# Side-chain edits in a nanobody modelled against a nuclear transport factor 2 family protein

The target is a nuclear transport factor 2 family protein from Bacteroidota, or possibly one domain of it: MVKFACKTTCGNAPKKRFLLEFNKAFAEVVIDFMINSVSDNFEWVLVGDKSIQGKENFKAALETMKAYPSKEMILMNIITHGREAAVQGQLLLNDGSRYSFADIYTFTNAKGTEISRLVSHVIKLE

The starting binder is a 113-residue nanobody: QVQLQESGGGLVQPGGSLRLSCAASGTGLNLLSMGWYRQAPGKERELVASIFLRVFTKYAESVEGRFTISRDNVKNTLYLQMNSLKPEDTAMYYCRDLLSGSWGQGTQVTVSS

Predicted structure:
Amino acid sequence: MVKFACKTTCGNAPKKRFLLEFNKAFAEVVIDFMINSVSDNFEWVLVGDKSIQGKENFKAALETMKAYPSKEMILMNIITHGREAAVQGQLLLNDGSRYSFADIYTFTNAKGTEISRLVSHVIKLE
Amino acid sequence: QVQLQESGGGLVQPGGSLRLSCAASGTGLNLLSMGWYRQAPGKERELVASIFLRVFTKYAESVEGRFTISRDNVKNTLYLQMNSLKPEDTAMYYCRDLLSGSWGQGTQVTVSS
Repeated sequence: MVKFACKTTCGNAPKKRFLLEFNKAFAEVVIDFMINSVSDNFEWVLVGDKSIQGKENFKAALETMKAYPSKEMILMNIITHGREAAVQGQLLLNDGSRYSFADIYTFTNAKGTEISRLVSHVIKLE
Repeated sequence: QVQLQESGGGLVQPGGSLRLSCAASGTGLNLLSMGWYRQAPGKERELVASIFLRVFTKYAESVEGRFTISRDNVKNTLYLQMNSLKPEDTAMYYCRDLLSGSWGQGTQVTVSS
């Protein structure tokens, strides 16, 4: 079971609630929700690495993530503006490794229920 | 479509070090999830180390603290730094692209006095 925590401002608007649920689904590896939350031409950019293009490659990456099970996720900030958003948090894996992340989201429209691009800045902590 | 070529194996004394390389080439090169496996004579191939999204690493317990997996995005090359080598590390070492399932041909590591 993944321990999940969110600061007080994380769920006070529909787009923020969607991003909260999306990150929770990532930590729990809820693949169907993740895949249904992105566009057909979705791009996931991990800064310093190559990008992941499209739903099929995204699904394959999520399947791989199951080998790196999460123990805890803490969301610290969620900021939204128009078709863009940012989420900052930390992820603790079962093997004791810890990561800090800051992700930039682009939505397909202002409703904010479908992600077209995710740019992830991830730093391993020790 | 992904082609993998290992190098850097050889004969080394116990306590020594080796650095294995795996050069990747081909079309549609992704390389976001890569691993090193090894197979000793008479044994099954086992995972030694894996790397996913450059930041997520996993090691077999028997090599933890001694081996380090890394990747050079410019050269499309996966590395395995092997320190404090032991006779039980003797094996054929294989590189694998975990997304495509492609394997390299292997490079022999022999640890013997």

Numbering is sequential along each chain and follows no antibody convention. The target site combines a helical face (A60, A61, T64, M65), a loop carrying Y68, and strand residues including W44, L46, D49, K50, I52 and Y99. The starting binder meets it mainly through CDR2, with help from CDR1, CDR3 and the framework. Structures and outcomes alike are computational, so prediction rather than experiment decides every comparison. Each step edits the best design so far, called the parent sequence.

## 1. F56Y

Binder F56, in CDR2, lies against target M65, Y68 and Y99. With F56Y, the binder is predicted to rank below the parent sequence, which is retained. No reliable bound arrangement emerges. The added hydroxyl may be awkward to accommodate with the loop in its present form.

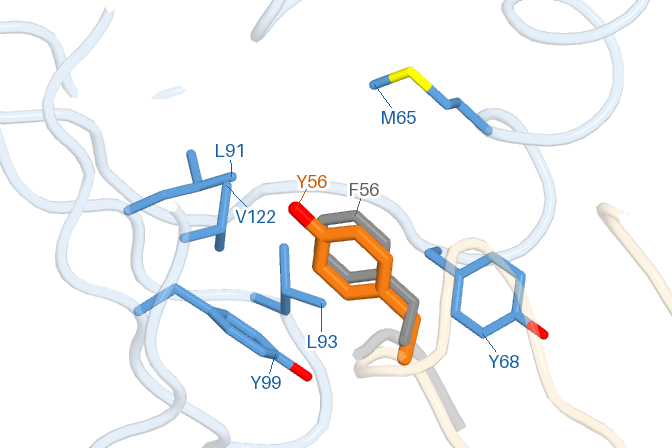
F56Y is shown near target M65, Y68 and Y99, with the old side chain gray, the new one orange and target residues blue. Only one of the repeated predictions is pictured each time, with dashes for its possible hydrogen bonds; the discussion ignores those that don't recur across predictions.

## 2. L29W and F52L

In the binder, CDR1 residue L29 grazes target K50, and CDR2 residue F52 covers target A61, T64, M65 and Y68. After L29W and F52L, predicted binding is essentially unchanged, and neither edit is kept. The tryptophan still only brushes K50, while the leucine gives up A61. New contacts from binder L32 and L53 may offset that loss, although the two edits could also cancel each other.

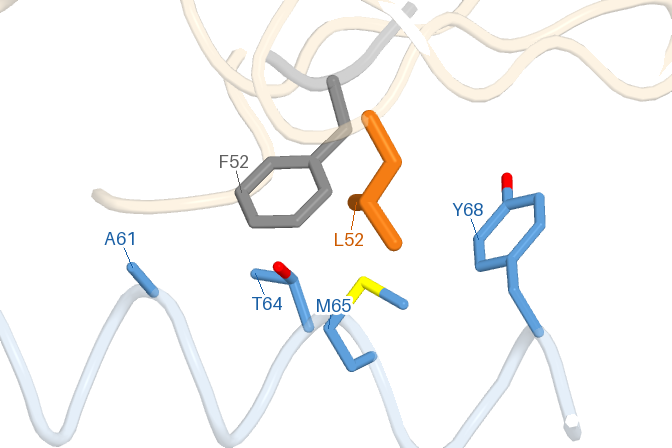
F52L is shown beside target A61, T64, M65 and Y68.

## 3. F52V

F52V replaces the same binder ring, over target A61, T64, M65 and Y68, with a short branched side chain. Its modelled effect is to strengthen binding, and it enters the parent sequence.

Valine retains all but A61. Meanwhile, in CDR1, the L29 backbone hydrogen-bonds to target K50, L32 reaches target L46, and S33 hydrogen-bonds to target T64. Binder R54 loses a backbone bond to target D49. A smaller residue at 52 plausibly lets the neighboring loop settle closer.

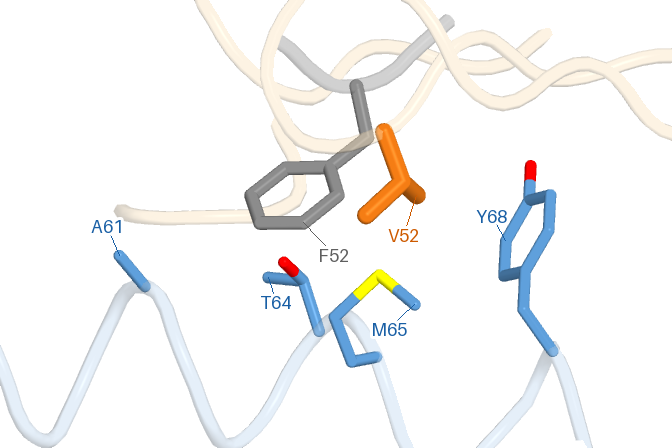
F52V is shown beside target A61, T64, M65 and Y68.

## 4. V55I and F56Y

Binder V55 now touches target Y99 and V122, and binder F56 sits among target F26, M65, Y68, L91 and Y99. According to the prediction, V55I with F56Y probably does not alter affinity, so the parent sequence stands. Both new side chains reach target L93, but isoleucine loses V122 and tyrosine loses F26, L91 and Y99. The pair seems to trade one set of hydrophobic contacts for another.

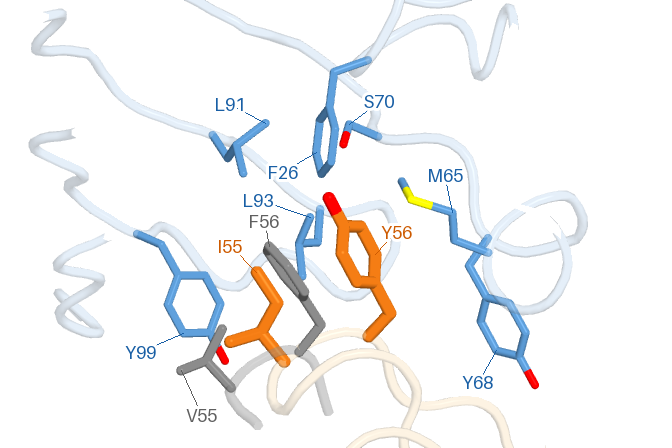
V55I and F56Y are shown near target F26, M65, Y68, L93 and Y99.

## 5. L32F, F56A and L99F

Binder L32 rests on target L46, D49 and I52, binder F56 occupies the patch around target M65 and Y68, and CDR3 residue L99 meets target A60 and A61. With L32F, F56A and L99F, the binder likely ranks far below the parent sequence, and the edits are discarded. The complex cannot be modelled with confidence. Removing a well-packed ring could leave a cavity, and enlarging two leucines could cause crowding, but these effects cannot be separated.

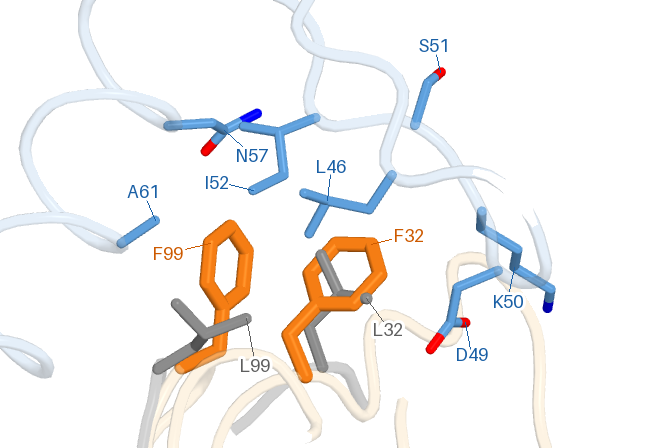
L32F and L99F are shown with target L46, D49, I52, N57 and A61.

## 6. V52F, V55F and L99D

Binder V52 contacts target T64, M65 and Y68, binder V55 contacts target Y99 and V122, and binder L99 lies on the two helical alanines. Following V52F, V55F and L99D, computed binding deteriorates, and none is kept.

The rings add contacts, F52 with target A61 and F55 with target L46, but the aspartate finds no stable partner. CDR1 also loses its backbone bond to target K50 and its contact with L46, both gained in step 3. Renewed bulk at 52 and a charge facing nonpolar surface are both plausible causes.

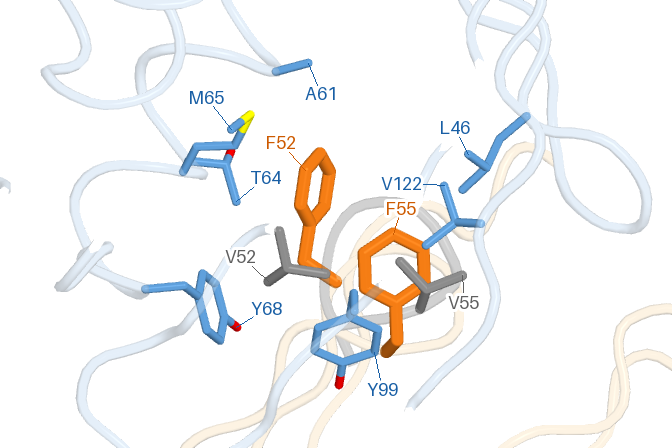
V52F and V55F are shown near target L46, T64, M65, Y68 and Y99.

## 7. V52L

V52L adds one carbon where the binder meets target T64, M65 and Y68. The expected effect is weaker binding, so valine stays. Leucine touches the same three residues, yet the hydrogen bonds from binder L29 to target K50 and from binder R54 to target G48 disappear. As with phenylalanine, the longer side chain may keep nearby residues from their best placement.

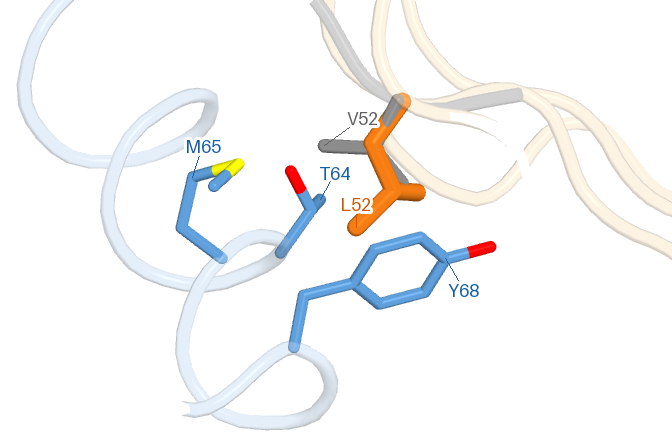
V52L is shown beside target T64, M65 and Y68.

## 8. V55I, F56Y and T57Y

Binder V55 and F56 share the hydrophobic surface around target Y99, while binder T57 hydrogen-bonds to target Y99 through its backbone and also to target K124. Together, V55I, F56Y and T57Y are predicted to raise affinity, and all three are carried forward.

Binder I55 touches target L93, Y99 and V122, and binder Y56 touches target M65, Y68 and L93. Because this design differs from that of step 4 only by T57Y, that edit accounts for the gain in this background. Its own contacts do not explain why, since the ring merely skims target Y68 and D95. The effect may be indirect, as binder N30 and N76 now engage target K50, and binder R54 reaches target L46.

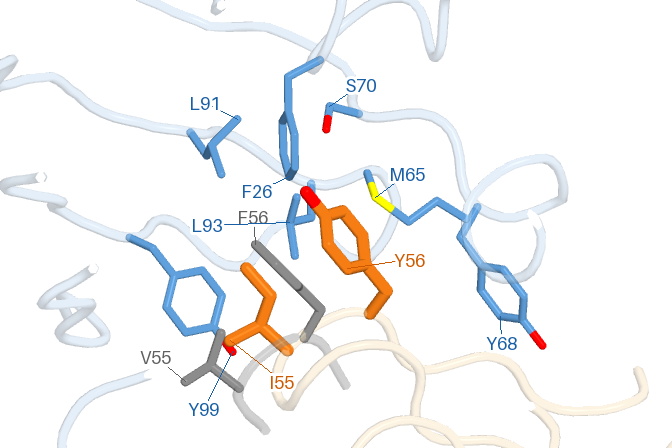
V55I and F56Y are shown near target M65, Y68, L91, L93 and Y99.

## 9. Y56F and L99D

Binder Y56 lies against target M65, Y68 and L93, and binder L99 against target A60 and A61. With Y56F and L99D, the binder is expected to fall far below the parent sequence, and both edits are dropped. No dependable complex is obtained. Aspartate at 99 also accompanied the decline in step 6, which makes it a suspect, but the remodelled CDR2 may now depend on tyrosine at 56.

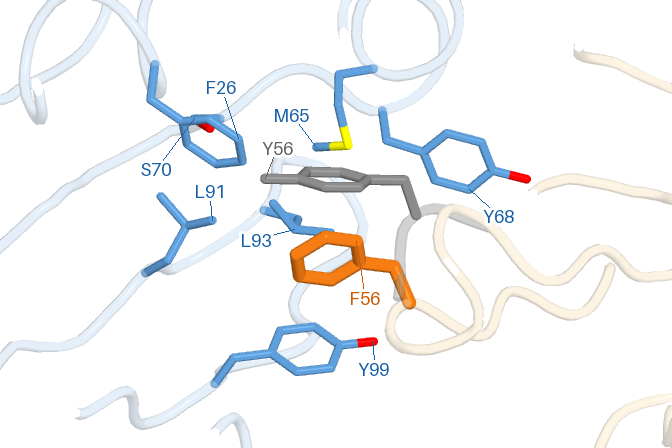
Y56F is shown among target F26, M65, Y68, L91, L93 and Y99.

## 10. L29V and S33L

In CDR1, L29 is again only lightly in contact with target K50, while S33 lies against target T64 and hydrogen-bonds to it. After L29V and S33L, modelled binding improves, and both join the parent sequence.

Binder V29 makes a backbone hydrogen bond to target K50, and binder L33 exchanges the serine's bond for packing against target A61 and T64. Between them, N30 bonds to the backbone of target S51, and L32 extends onto target K50 and S51. Despite a few losses elsewhere, CDR1 appears better fitted to both strand and helix, although neither edit can be credited alone.

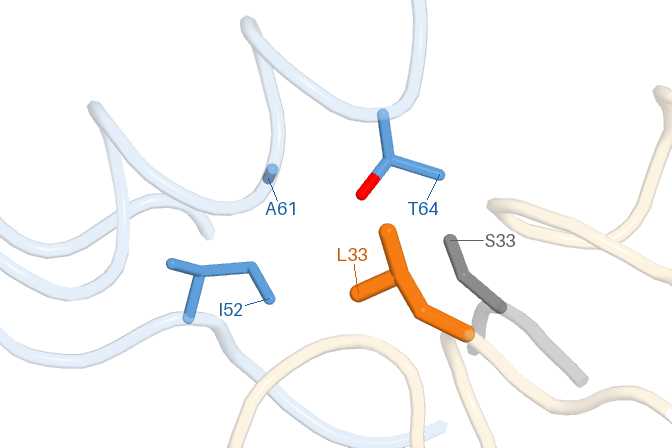
S33L is shown beside target I52, A61 and T64.

## 11. V52L, Y56K and L98F

Binder V52 touches target T64 and Y68, binder Y56 touches target M65, Y68, L91 and L93, and CDR3 residue L98 touches target T64. What V52L, Y56K and L98F do, in the prediction, is sharply reduce binding, and they are not retained. The binder's placement becomes uncertain. Leucine at 52 was already unfavorable in step 7, and lysine probably suits a hydrophobic patch poorly. The contribution of L98F is unknown.

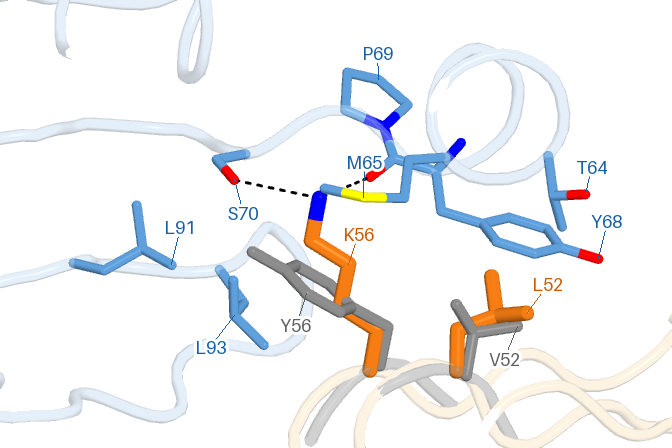
V52L and Y56K are shown near target T64, M65, Y68, L91 and L93.

## 12. V29T, I55L and L98V

Binder V29 bonds through its backbone to target K50, binder I55 spans target L93, Y99 and V122, and binder L98 rests on target T64. V29T, I55L and L98V are computed to lower affinity substantially, so the parent sequence stands.

Threonine preserves the backbone bond, but leucine loses V122 and valine scarcely reaches T64. Binder L33 also leaves T64, and the salt bridge from binder R54 to target D49 breaks. These conservative edits may add up to a looser fit across several loops.

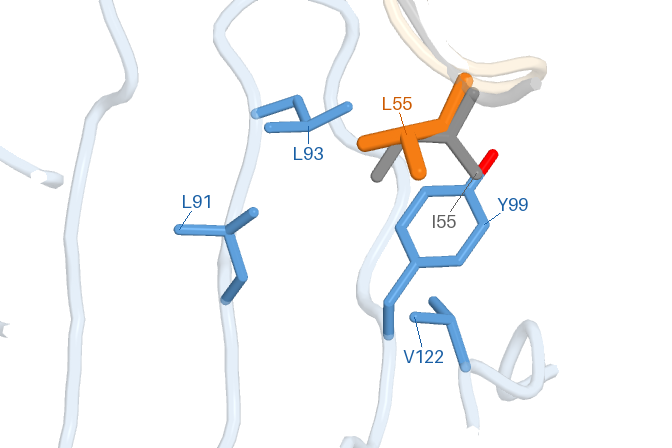
I55L is shown beside target L91, L93, Y99 and V122.

## 13. L33M

Binder L33 covers target A61 and T64. With L33M, the binder likely ranks alongside the parent sequence, and leucine is kept. Methionine covers the same two residues, with minor contact changes nearby. This part of the helix seems to accept either nonpolar side chain.

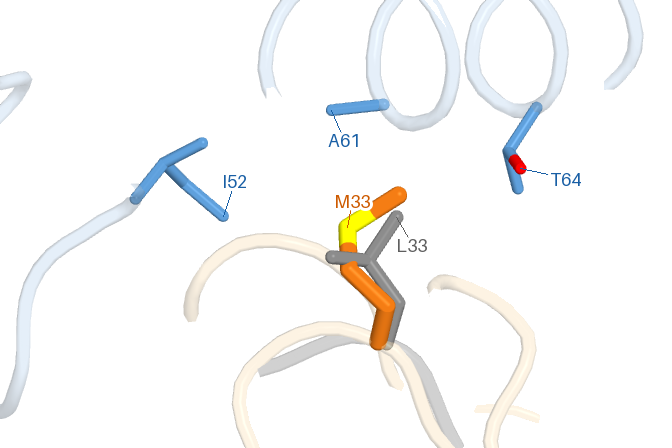
L33M is shown beside target I52, A61 and T64.

## 14. Y56D and Y57W

Binder Y56 is surrounded by target M65, Y68, L91 and L93, whereas binder Y57 only brushes target Y68. Following Y56D and Y57W, predicted binding deteriorates severely, and both are discarded. No convincing bound structure results. Burying a short, charged aspartate among hydrophobic residues is the likelier cause, but the tryptophan cannot be excluded.

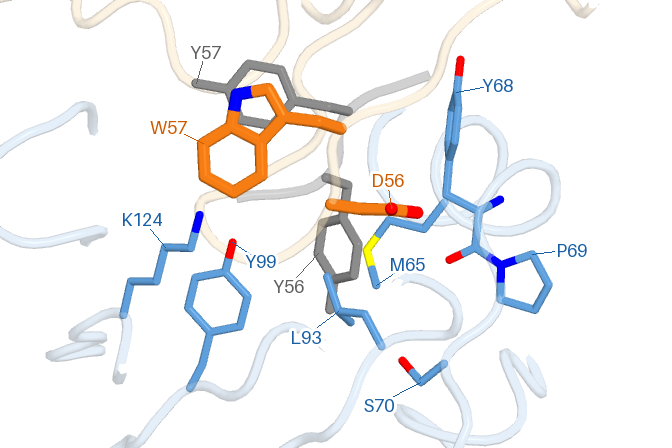
Y56D and Y57W are shown near target M65, Y68, L93, Y99 and K124.

## 15. L32G

L32G removes a binder side chain that spans target L46, D49, K50, S51 and I52. Its computed effect is a large loss of binding, so leucine stays. Glycine retains only a faint contact with D49. Binder V29 and N30 lose their original bonds to the target strand, although N30 finds another. This single edit suggests that the leucine anchors CDR1, and glycine's flexibility may compound the lost packing.

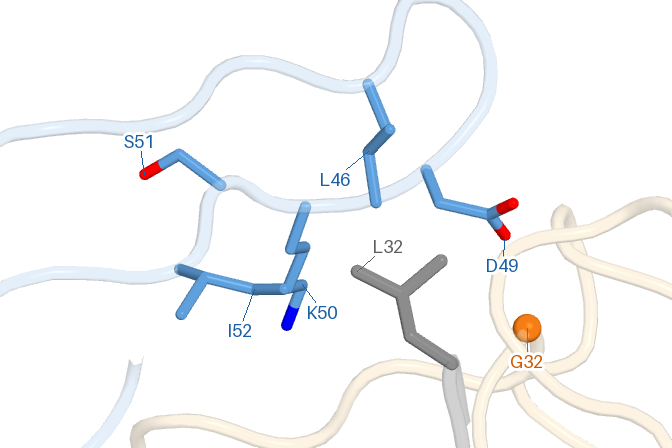
L32G is shown beside target L46, D49, K50, S51 and I52.

## 16. L32Y and R54K

Binder L32 covers those same five target residues, while binder R54 lies against target L46 and D49 and forms a salt bridge with the latter. According to the prediction, L32Y with R54K probably lowers affinity greatly, and neither is kept.

Tyrosine preserves all five contacts and adds hydrogen bonds to the target backbone at L46, D49 and K50. Lysine, however, loses the salt bridge and bonds instead to the backbone of target V47, while binder I55 leaves target L93. The lost arginine contacts, the bulkier ring, or both may outweigh the added bonds.

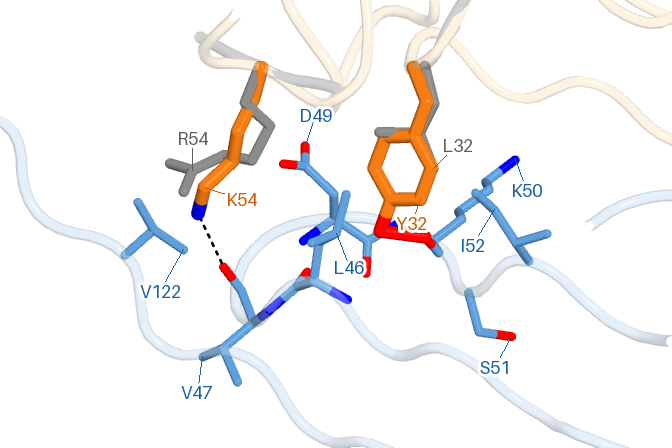
L32Y and R54K are shown near target L46, V47, D49, K50 and I52.

## What the predictions favor

The best design comes from step 10 and carries L29V, S33L, F52V, V55I, F56Y and T57Y. It has a confidently modelled interface and is predicted to bind far better than the starting nanobody.

Its sequence is: QVQLQESGGGLVQPGGSLRLSCAASGTGVNLLLMGWYRQAPGKERELVASIVLRIYYKYAESVEGRFTISRDNVKNTLYLQMNSLKPEDTAMYYCRDLLSGSWGQGTQVTVSS

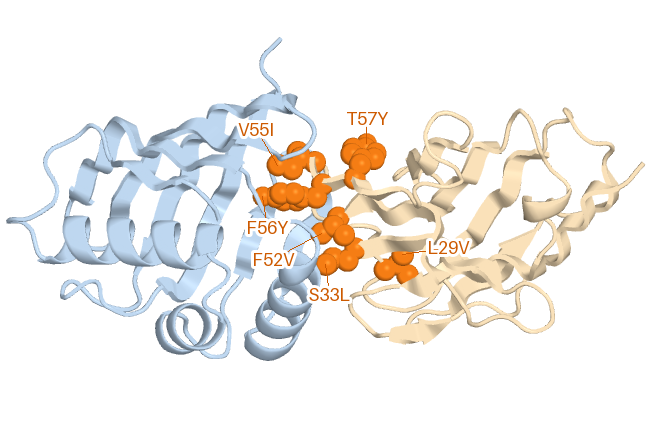
The final complex is shown with the target pale blue, the binder pale orange and the side chains that differ from the start as orange spheres.

Along the target strand from D49 to I52, the predictions favor leucine at binder position 32, supported by hydrogen bonds from V29 and N30. Target D49 is met by binder R54, R71 and N73, and the arginine at 54 appears worth preserving.

Against the target helix, they favor a compact valine at binder position 52, leucine or methionine at 33, and the existing leucines at 98 and 99. The hydrophobic surface formed by target M65, Y68, L91, L93, Y99 and V122 is best served by isoleucine at binder 55 and an aromatic ring at 56. Tyrosine at 56 is favored only in combination with I55 and Y57.

The clearest things to avoid are removing the side chain at binder position 32 and enlarging the one at 52. Designs with a charge at 56 or 99, or alanine at 56, also fare poorly in the predictions, although each carries other edits too.